# Reading a binder against a methyltransferase, one substitution at a time

A tyrosine on a helix is the landmark of this site: a broad aromatic ring with a polar tip, next to an exposed edge of β-strand. The target carrying it is a putative methyltransferase from Clostridium neonatale, and the binder is a small designed protein. Every structure and every change in binding described here was computed by a model; none was measured in a lab.

Target sequence: MYFDEEAAKWDTERRIKRAKILSDVISEKIDYTKGLTALEIGCGTGLISCNLIEKFNKIYCMDISKEMQQILLNKIKKFNISNIEVSEKDLIYSGRFYEKFDVVYSSMFFHHIDDIEYELKKIYKLLKTNGVVIIIDLDKDDGRFHAEEKRLSWT

Starting binder sequence: MSEDSLRGPILIFILTKDGIHSINVGVDLDDDDDDKLTIKSLTIYFEDKNGNIKELERLETDDDDEEKEKKMRETMLEAIKYYANRR

Here is the predicted structure of the unmutated complex.
């Protein structure tokens, strides 16, 4: 969590605590086997993946922000992280990575996309056999959501 | 699921102040011709702050039931929109 002091400007206490919660959820849902390869979509400064470096043989991290990419690259270099690689969106979705990943994870994914099914299908094609997609989003606005929830219109 | 050597499920967790909604989507890999997911199962859970888990939805299809697949897709999308802060 403290891989880059320069990143401390972006890695607020709140973001660090949130990343710990999210990485714990991801870790609990994976049946770890030797040699797992992972992809994080929308990695930001890499807080989640940096919490998971001991869990995977290799983690590819992707973010559209060049600034975020550079911050993570600096962490990788400064702390000699051997198993995180920063990758570009166009390369990941080029077809070269079809069926490459045991785990794909992303946080706040649904807040940034218009066509949920299309994006989920793109991600799903990146998975190996028995691979899993793990998406974790937060409900920012719903103080009443849980108390008034009904099952979705089904019988 | 024990369905063939299909890629595993899509797991969606929506974290709220009162608990976690979990949407587990079983998907078929053999359908390369559509721009849509081929959904074979959908399960939605809610886990409250105390760890109590409630199943909210469980749907699955054996084969070529296009109407049931459509219902699962619509249910998944509605759940994502409703729970993931999409007002």

The landmark is the target's Y124. In the starting model, the binder's R7, I10, V27 and L29 all rest against it. The binder's first strand, I10 to L15, runs along the target's strand from V132 to L138, held by backbone hydrogen bonds. R7 also pairs with the target's acidic E99. Further along, L37 and the helix residues R73, L77 and I80 cover the target around F110, I116, E117 and L120.

Each trial makes one substitution in the running best, which changes only when a variant is predicted to do better.

## Trial 1: P9K

Does P9K, in the loop just before the first strand, favour binding or disfavour it?

Prediction: Neither, it seems. The running best stays as it was.

P9 rests on the target's V132 and shares a backbone hydrogen bond with V133. K9 gives up the V132 contact but keeps the V133 bond and adds one with G131. The modelled pose shifts, and R7 loses its salt bridge with E99. The backbone bonds at K9 may offset what is lost, since a backbone can make them whatever side chain it carries.

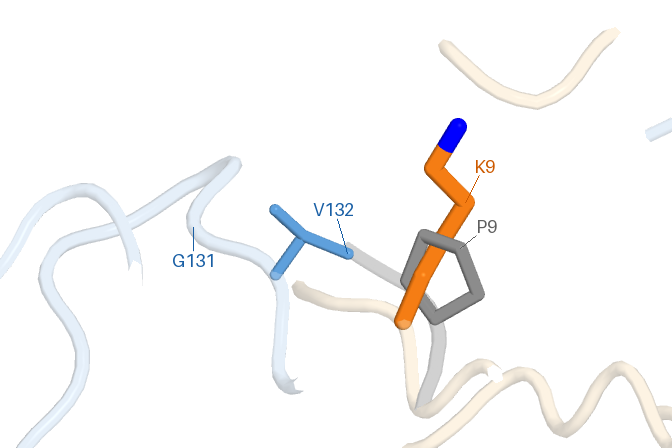
P9K beside the target's G131 and V132, with the old side chain in gray, the new one in orange and the target in blue. These views use one predicted model apiece and draw its polar contacts as dashes; the discussion ignores those that don't recur across predictions.

## Trial 2: L11I

What does L11I, in the middle of the first strand, do to the binding of the binder?

Prediction: It impairs binding, plainly but not drastically. L11 stays in the running best.

L11 touches the target's V132 and I134, and its backbone bonds with V133 and I135. I11 keeps those bonds and the V132 contact but loses I134. Leucine and isoleucine are equally greasy and differ only in shape, so the lost contact is a clue rather than a full explanation.

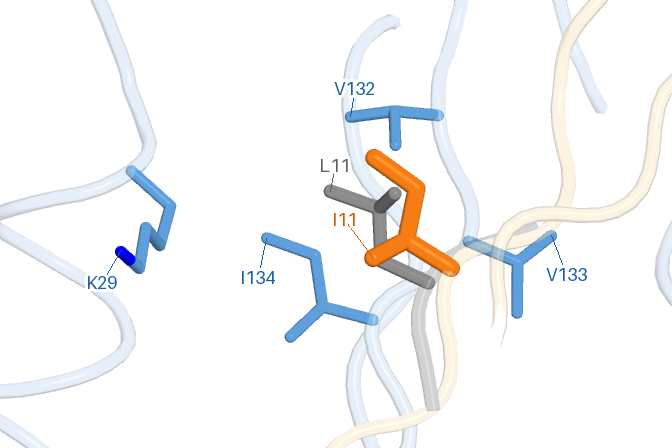
L11I facing the target's K29, V132, V133 and I134.

## Trial 3: L56K

Does the L56K variant, changed on the binder's fourth strand, weaken or strengthen its association with the target?

Prediction: It does neither. The running best is unchanged.

L56 has no lasting contact with the target, and neither does K56. Swapping a greasy side chain for a charged one probably matters little to the interface when neither reaches it.

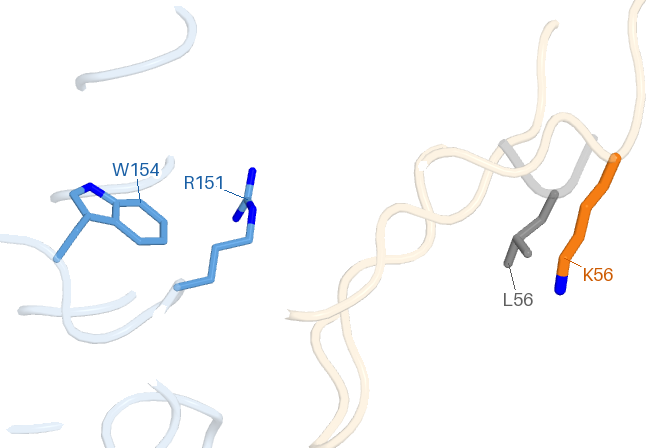
L56K, with the target's R151 and W154 the nearest residues drawn.

## Trial 4: R73K

Does R73K, on the binder's helix, favour binding or disfavour it?

Prediction: It disfavours it, by a plain margin. R73 is kept.

R73 lies against the target's E117 and forms a salt bridge with it. K73 does both as well, and elsewhere the model even gains a salt bridge from the binder's D35 to K125 and a contact between L37 and Y124. The contacts therefore do not explain the loss. Arginine's larger charged group may simply suit E117 better than lysine's.

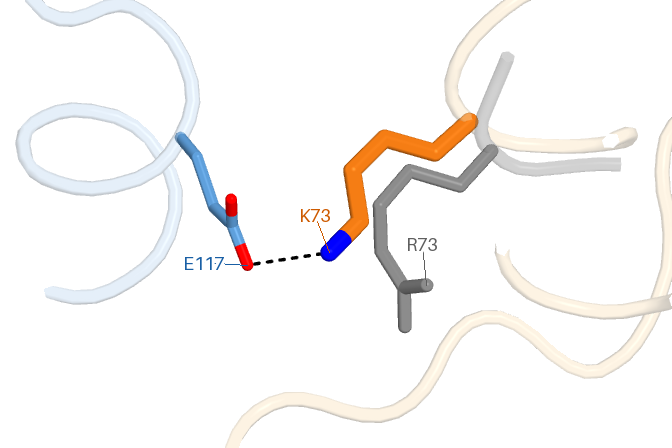
R73K opposite the target's E117.

## Trial 5: R87Y

What does R87Y, at the very end of the binder, do to its binding?

Prediction: It impairs binding, again plainly. The running best keeps R87.

R87 makes no steady contact, and Y87 only grazes the target's K140. Far away in the chain, P9 loses its backbone bond with V133. The substitution also removes a positive charge close to the target's acidic D139 and D141, which may contribute, but the contacts leave the cause open.

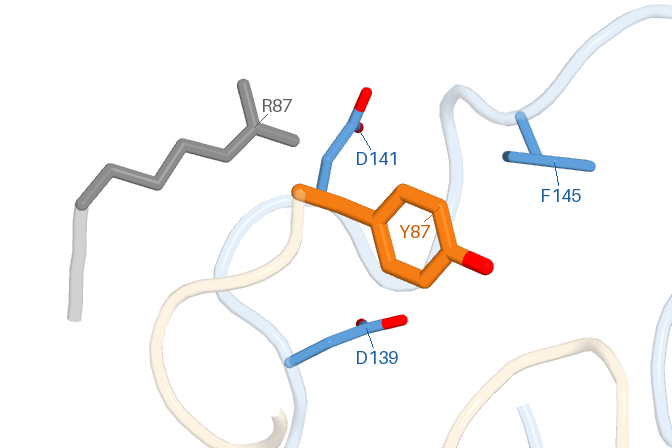
R87Y near the target's D139, D141 and F145, with the old binder laid onto the new pose.

## Trial 6: A84K

Does the A84K variant, changed near the end of the helix, weaken or strengthen the association?

Prediction: It strengthens it. A84K is carried forward, and the running best now has K84.

A84 merely brushes F110, H111 and D137 on the target. K84's side chain hydrogen-bonds to the backbone of I113, something alanine has no polar group to do. The pose shifts too: I80 gains I135, K81 gains I116 and Y82 bonds to D139, while L11 loses V132 and I12 loses F110. The new bond probably helps, though the shift may share the credit.

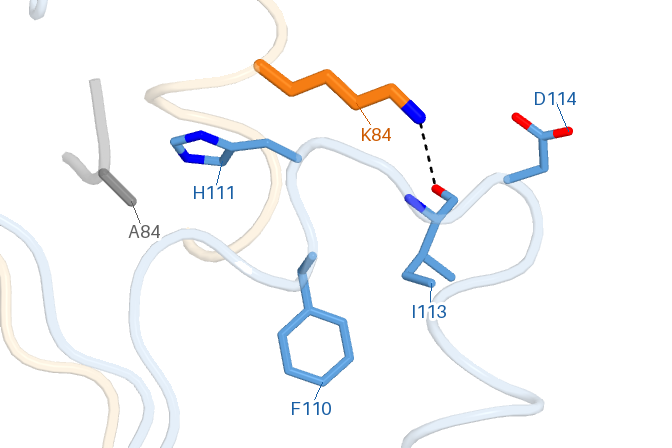
A84K among the target's F110, H111, I113 and D114, with the old binder laid onto the new pose.

## Trial 7: K71E

Does K71E, on the same helix, favour binding or disfavour it?

Prediction: Neither, it seems. K71 remains.

The substitution reverses a charge, but neither side chain has a steady partner on the target. The pose shifts a little and L29 loses its contact with K125. Out of reach of the target, the charge at this position probably has little to act on.

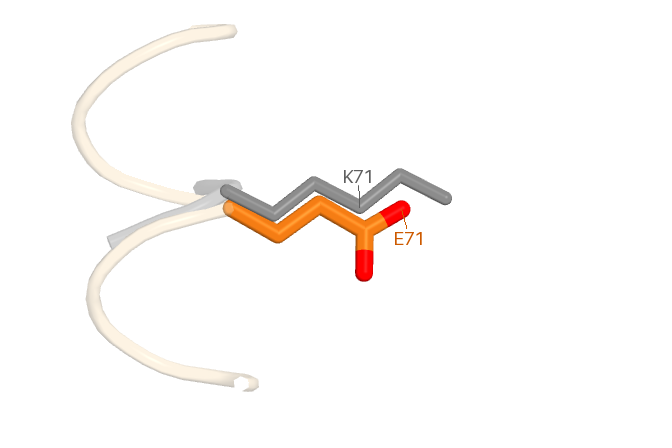
K71E on the binder's helix, where no target residue is close enough to be drawn.

## Trial 8: I10A

What does I10A, at the start of the first strand, do to the binding of the binder?

Prediction: It impairs binding severely. I10 is kept.

I10 presses on the target's Y124 and V133. A10 loses both contacts and offers only a backbone hydrogen bond to Y124. The pose shifts, and on the helix M76 loses L120, I80 loses I135 and K81 loses I116. Alanine is probably too small to fill the greasy space that isoleucine occupies.

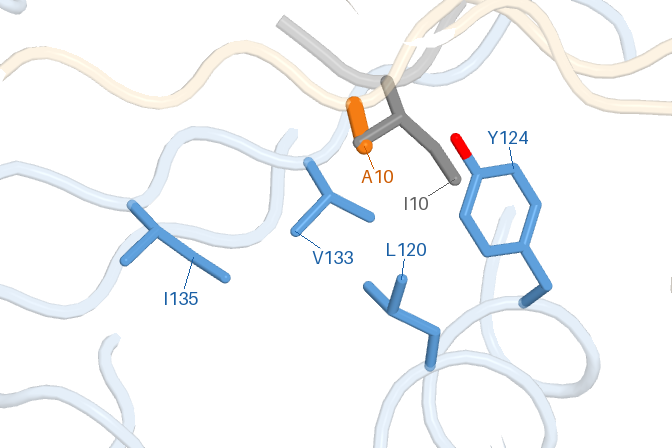
I10A by the target's L120, Y124, V133 and I135.

## Trial 9: F13L

Does the F13L variant, changed midway along the first strand, weaken or strengthen the association?

Prediction: It weakens it, by a plain margin. F13 stays.

L13 keeps every contact listed for F13: K29, I134 and I136 on the target, plus backbone bonds with I135 and D137. Elsewhere the trade is mixed. L11 regains V132 and I12 regains F110, but the helix contacts of I80 with I135, K81 with I116 and Y82 with D139 disappear. Leucine is smaller than phenylalanine and lacks its aromatic ring, so it may fill the same place less fully.

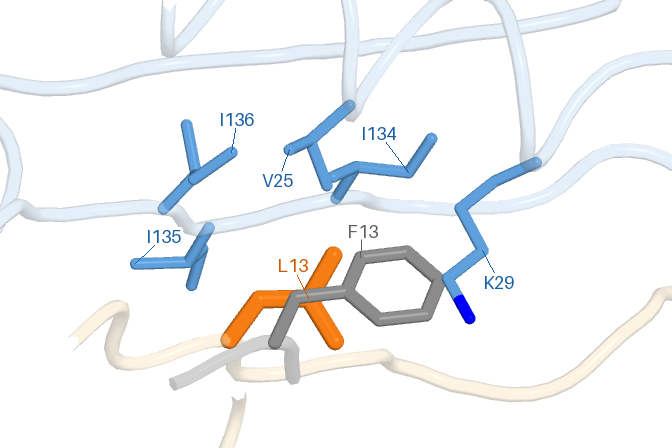
F13L against the target's V25, K29, I134, I135 and I136.

## Trial 10: G8L

Does G8L, in the loop leading into the first strand, favour binding or disfavour it?

Prediction: It disfavours it heavily. G8 is retained.

G8 works through its backbone alone, with hydrogen bonds to Y124 and G131 on the target. L8 rests on Y124 but loses both bonds. The pose shifts, and I10 loses its own contact with Y124. Glycine has no side chain, so leucine's bulk probably forces the loop away from its close approach.

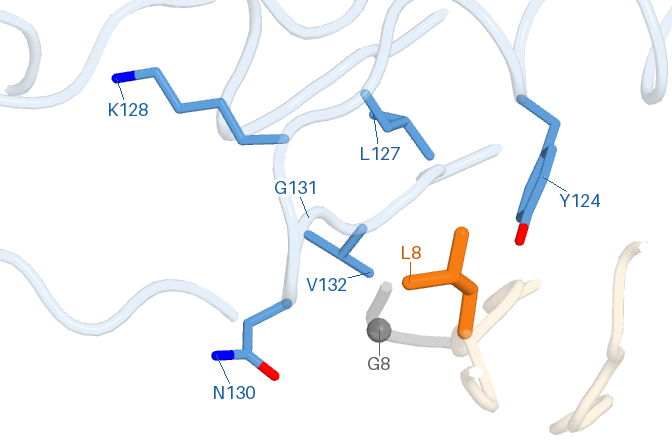
G8L near the target's Y124, L127, K128, N130, G131 and V132.

## Trial 11: R7K

What does R7K, one residue earlier in that loop, do to the binding of the binder?

Prediction: It impairs binding severely. The running best keeps R7.

R7 pairs with E99, lies on Y124 and L127, and hydrogen-bonds to both, using its backbone for Y124 and its side chain for the backbone of L127. K7 only skims E99 and Y124. Losing the E99 salt bridge cost little in P9K, so the collapse of the whole cluster looks more telling. Lysine has the same charge but fewer hydrogen-bonding groups, which may be why it cannot replace arginine.

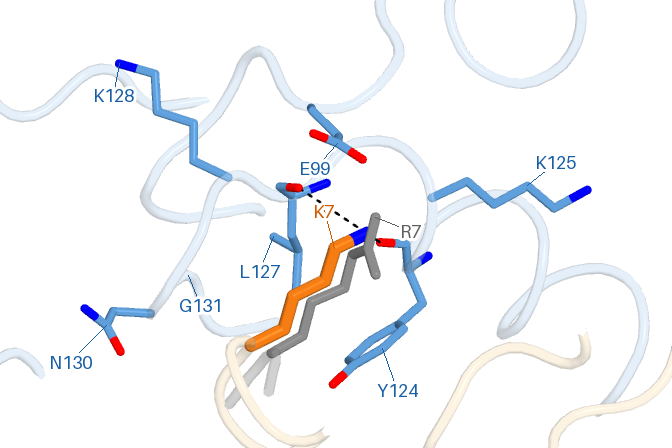
R7K around the target's E99, Y124, K125, L127, K128, N130 and G131.

## Trial 12: R73D

Does the R73D variant, which puts an acid where the helix meets E117, weaken or strengthen the association?

Prediction: It weakens it drastically. R73 stays in place.

R73 forms a salt bridge with the target's E117. With D73 the model no longer settles on a trustworthy placement, so there are no new contacts to interpret. Two negative charges facing each other would repel, which is the likely problem.

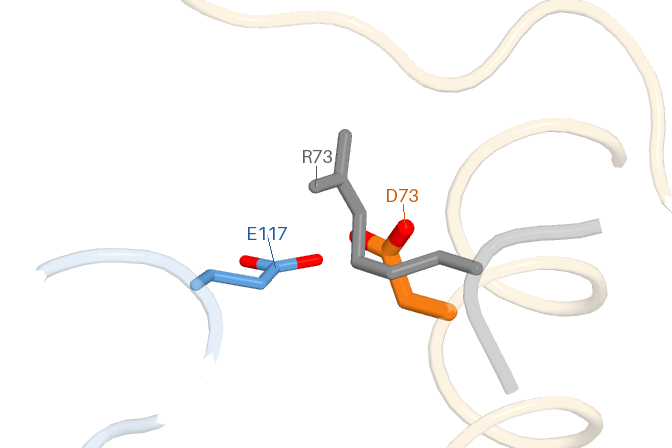
R73D opposite the target's E117.

## Trial 13: L37A

Does L37A, in the loop over the target's helix, favour binding or disfavour it?

Prediction: It disfavours it strongly. L37 is kept.

L37 covers L120, K121 and Y124 on the target, while A37 only grazes K121. The pose shifts, and L29 loses K125. Small gains, L11 on V132 and L77 on E117, do not make up for it. Alanine probably leaves too much of this greasy patch uncovered.

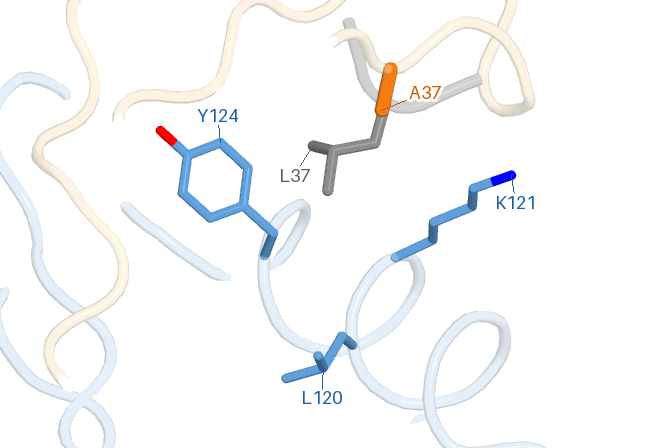
L37A above the target's L120, K121 and Y124.

## Trial 14: K84Q

What does K84Q, at the position changed in A84K, do to the binding of the binder?

Prediction: It impairs binding, plainly. K84 remains.

Q84 exchanges the bond to I113's backbone for a side-chain bond to D137 and a backbone bond with K140. The pose shifts, costing I80 its contact with I135 and K81 its contact with I116. Glutamine is polar but uncharged, so lysine's positive charge may matter beside acidic D137.

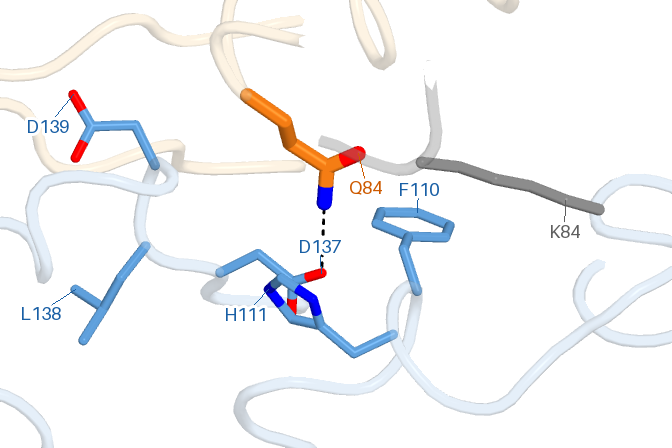
K84Q beside the target's F110, H111, D137, L138 and D139, with the old binder laid onto the new pose.

## Trial 15: L11I

Does the L11I variant, now made alongside K84, weaken or strengthen the association?

Prediction: It strengthens it. L11I is carried forward, and the running best now has both I11 and K84.

I11 keeps the backbone bonds with V133 and I135 and again loses the I134 contact, as it did beside A84. This time I10 gains L120, D34 gains a backbone bond to K121, and D35 touches Y118. Those gains may outweigh the loss, but the contacts do not show why the background matters so much.

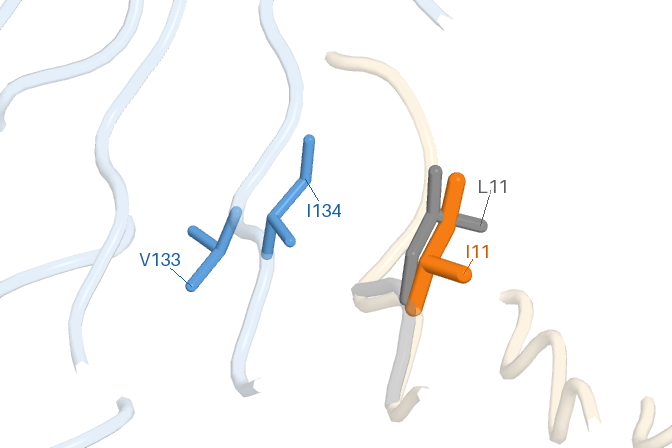
L11I facing the target's V133 and I134.

## The overall best

The best predicted design is the starting binder with A84K and L11I.

Final binder sequence: MSEDSLRGPIIIFILTKDGIHSINVGVDLDDDDDDKLTIKSLTIYFEDKNGNIKELERLETDDDDEEKEKKMRETMLEAIKYYKNRR

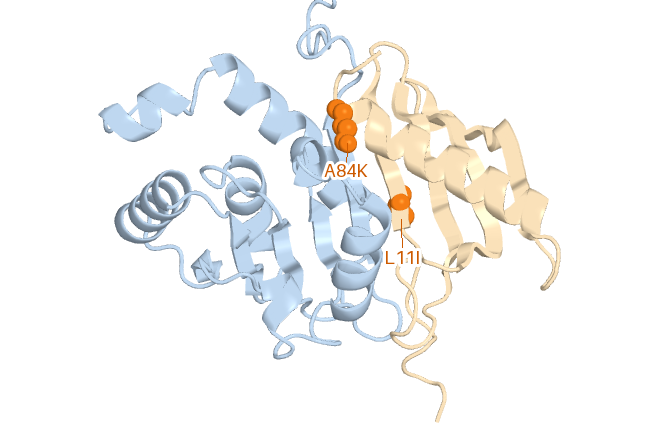
The whole complex, with the target in pale blue, the binder in pale orange and the side chains that differ from the start as orange spheres.

## What this target wants from a binder

The predictions favor arginine at two places. At position 7 it serves E99, Y124 and L127 together, and at position 73 it meets E117. Lysine falls short at both, and an acid at 73 fares far worse than lysine.

They favor large greasy side chains at positions 10 and 37, around Y124, V133 and L120, where alanine costs a great deal. Position 13 prefers phenylalanine to leucine. Position 8 should stay glycine, at least in preference to leucine, so that the loop's backbone can reach Y124 and G131.

At position 84, near I113 and D137, lysine is preferred to both alanine and glutamine. Position 11 needs its backbone bonds to the target's strand, but the choice between leucine and isoleucine depends on the rest of the design: isoleucine loses beside A84 and wins beside K84.

Positions 56 and 71, away from the target, tolerate the changes tried, and position 9 accepts lysine. Tyrosine at position 87 is best avoided, though the reason is unclear.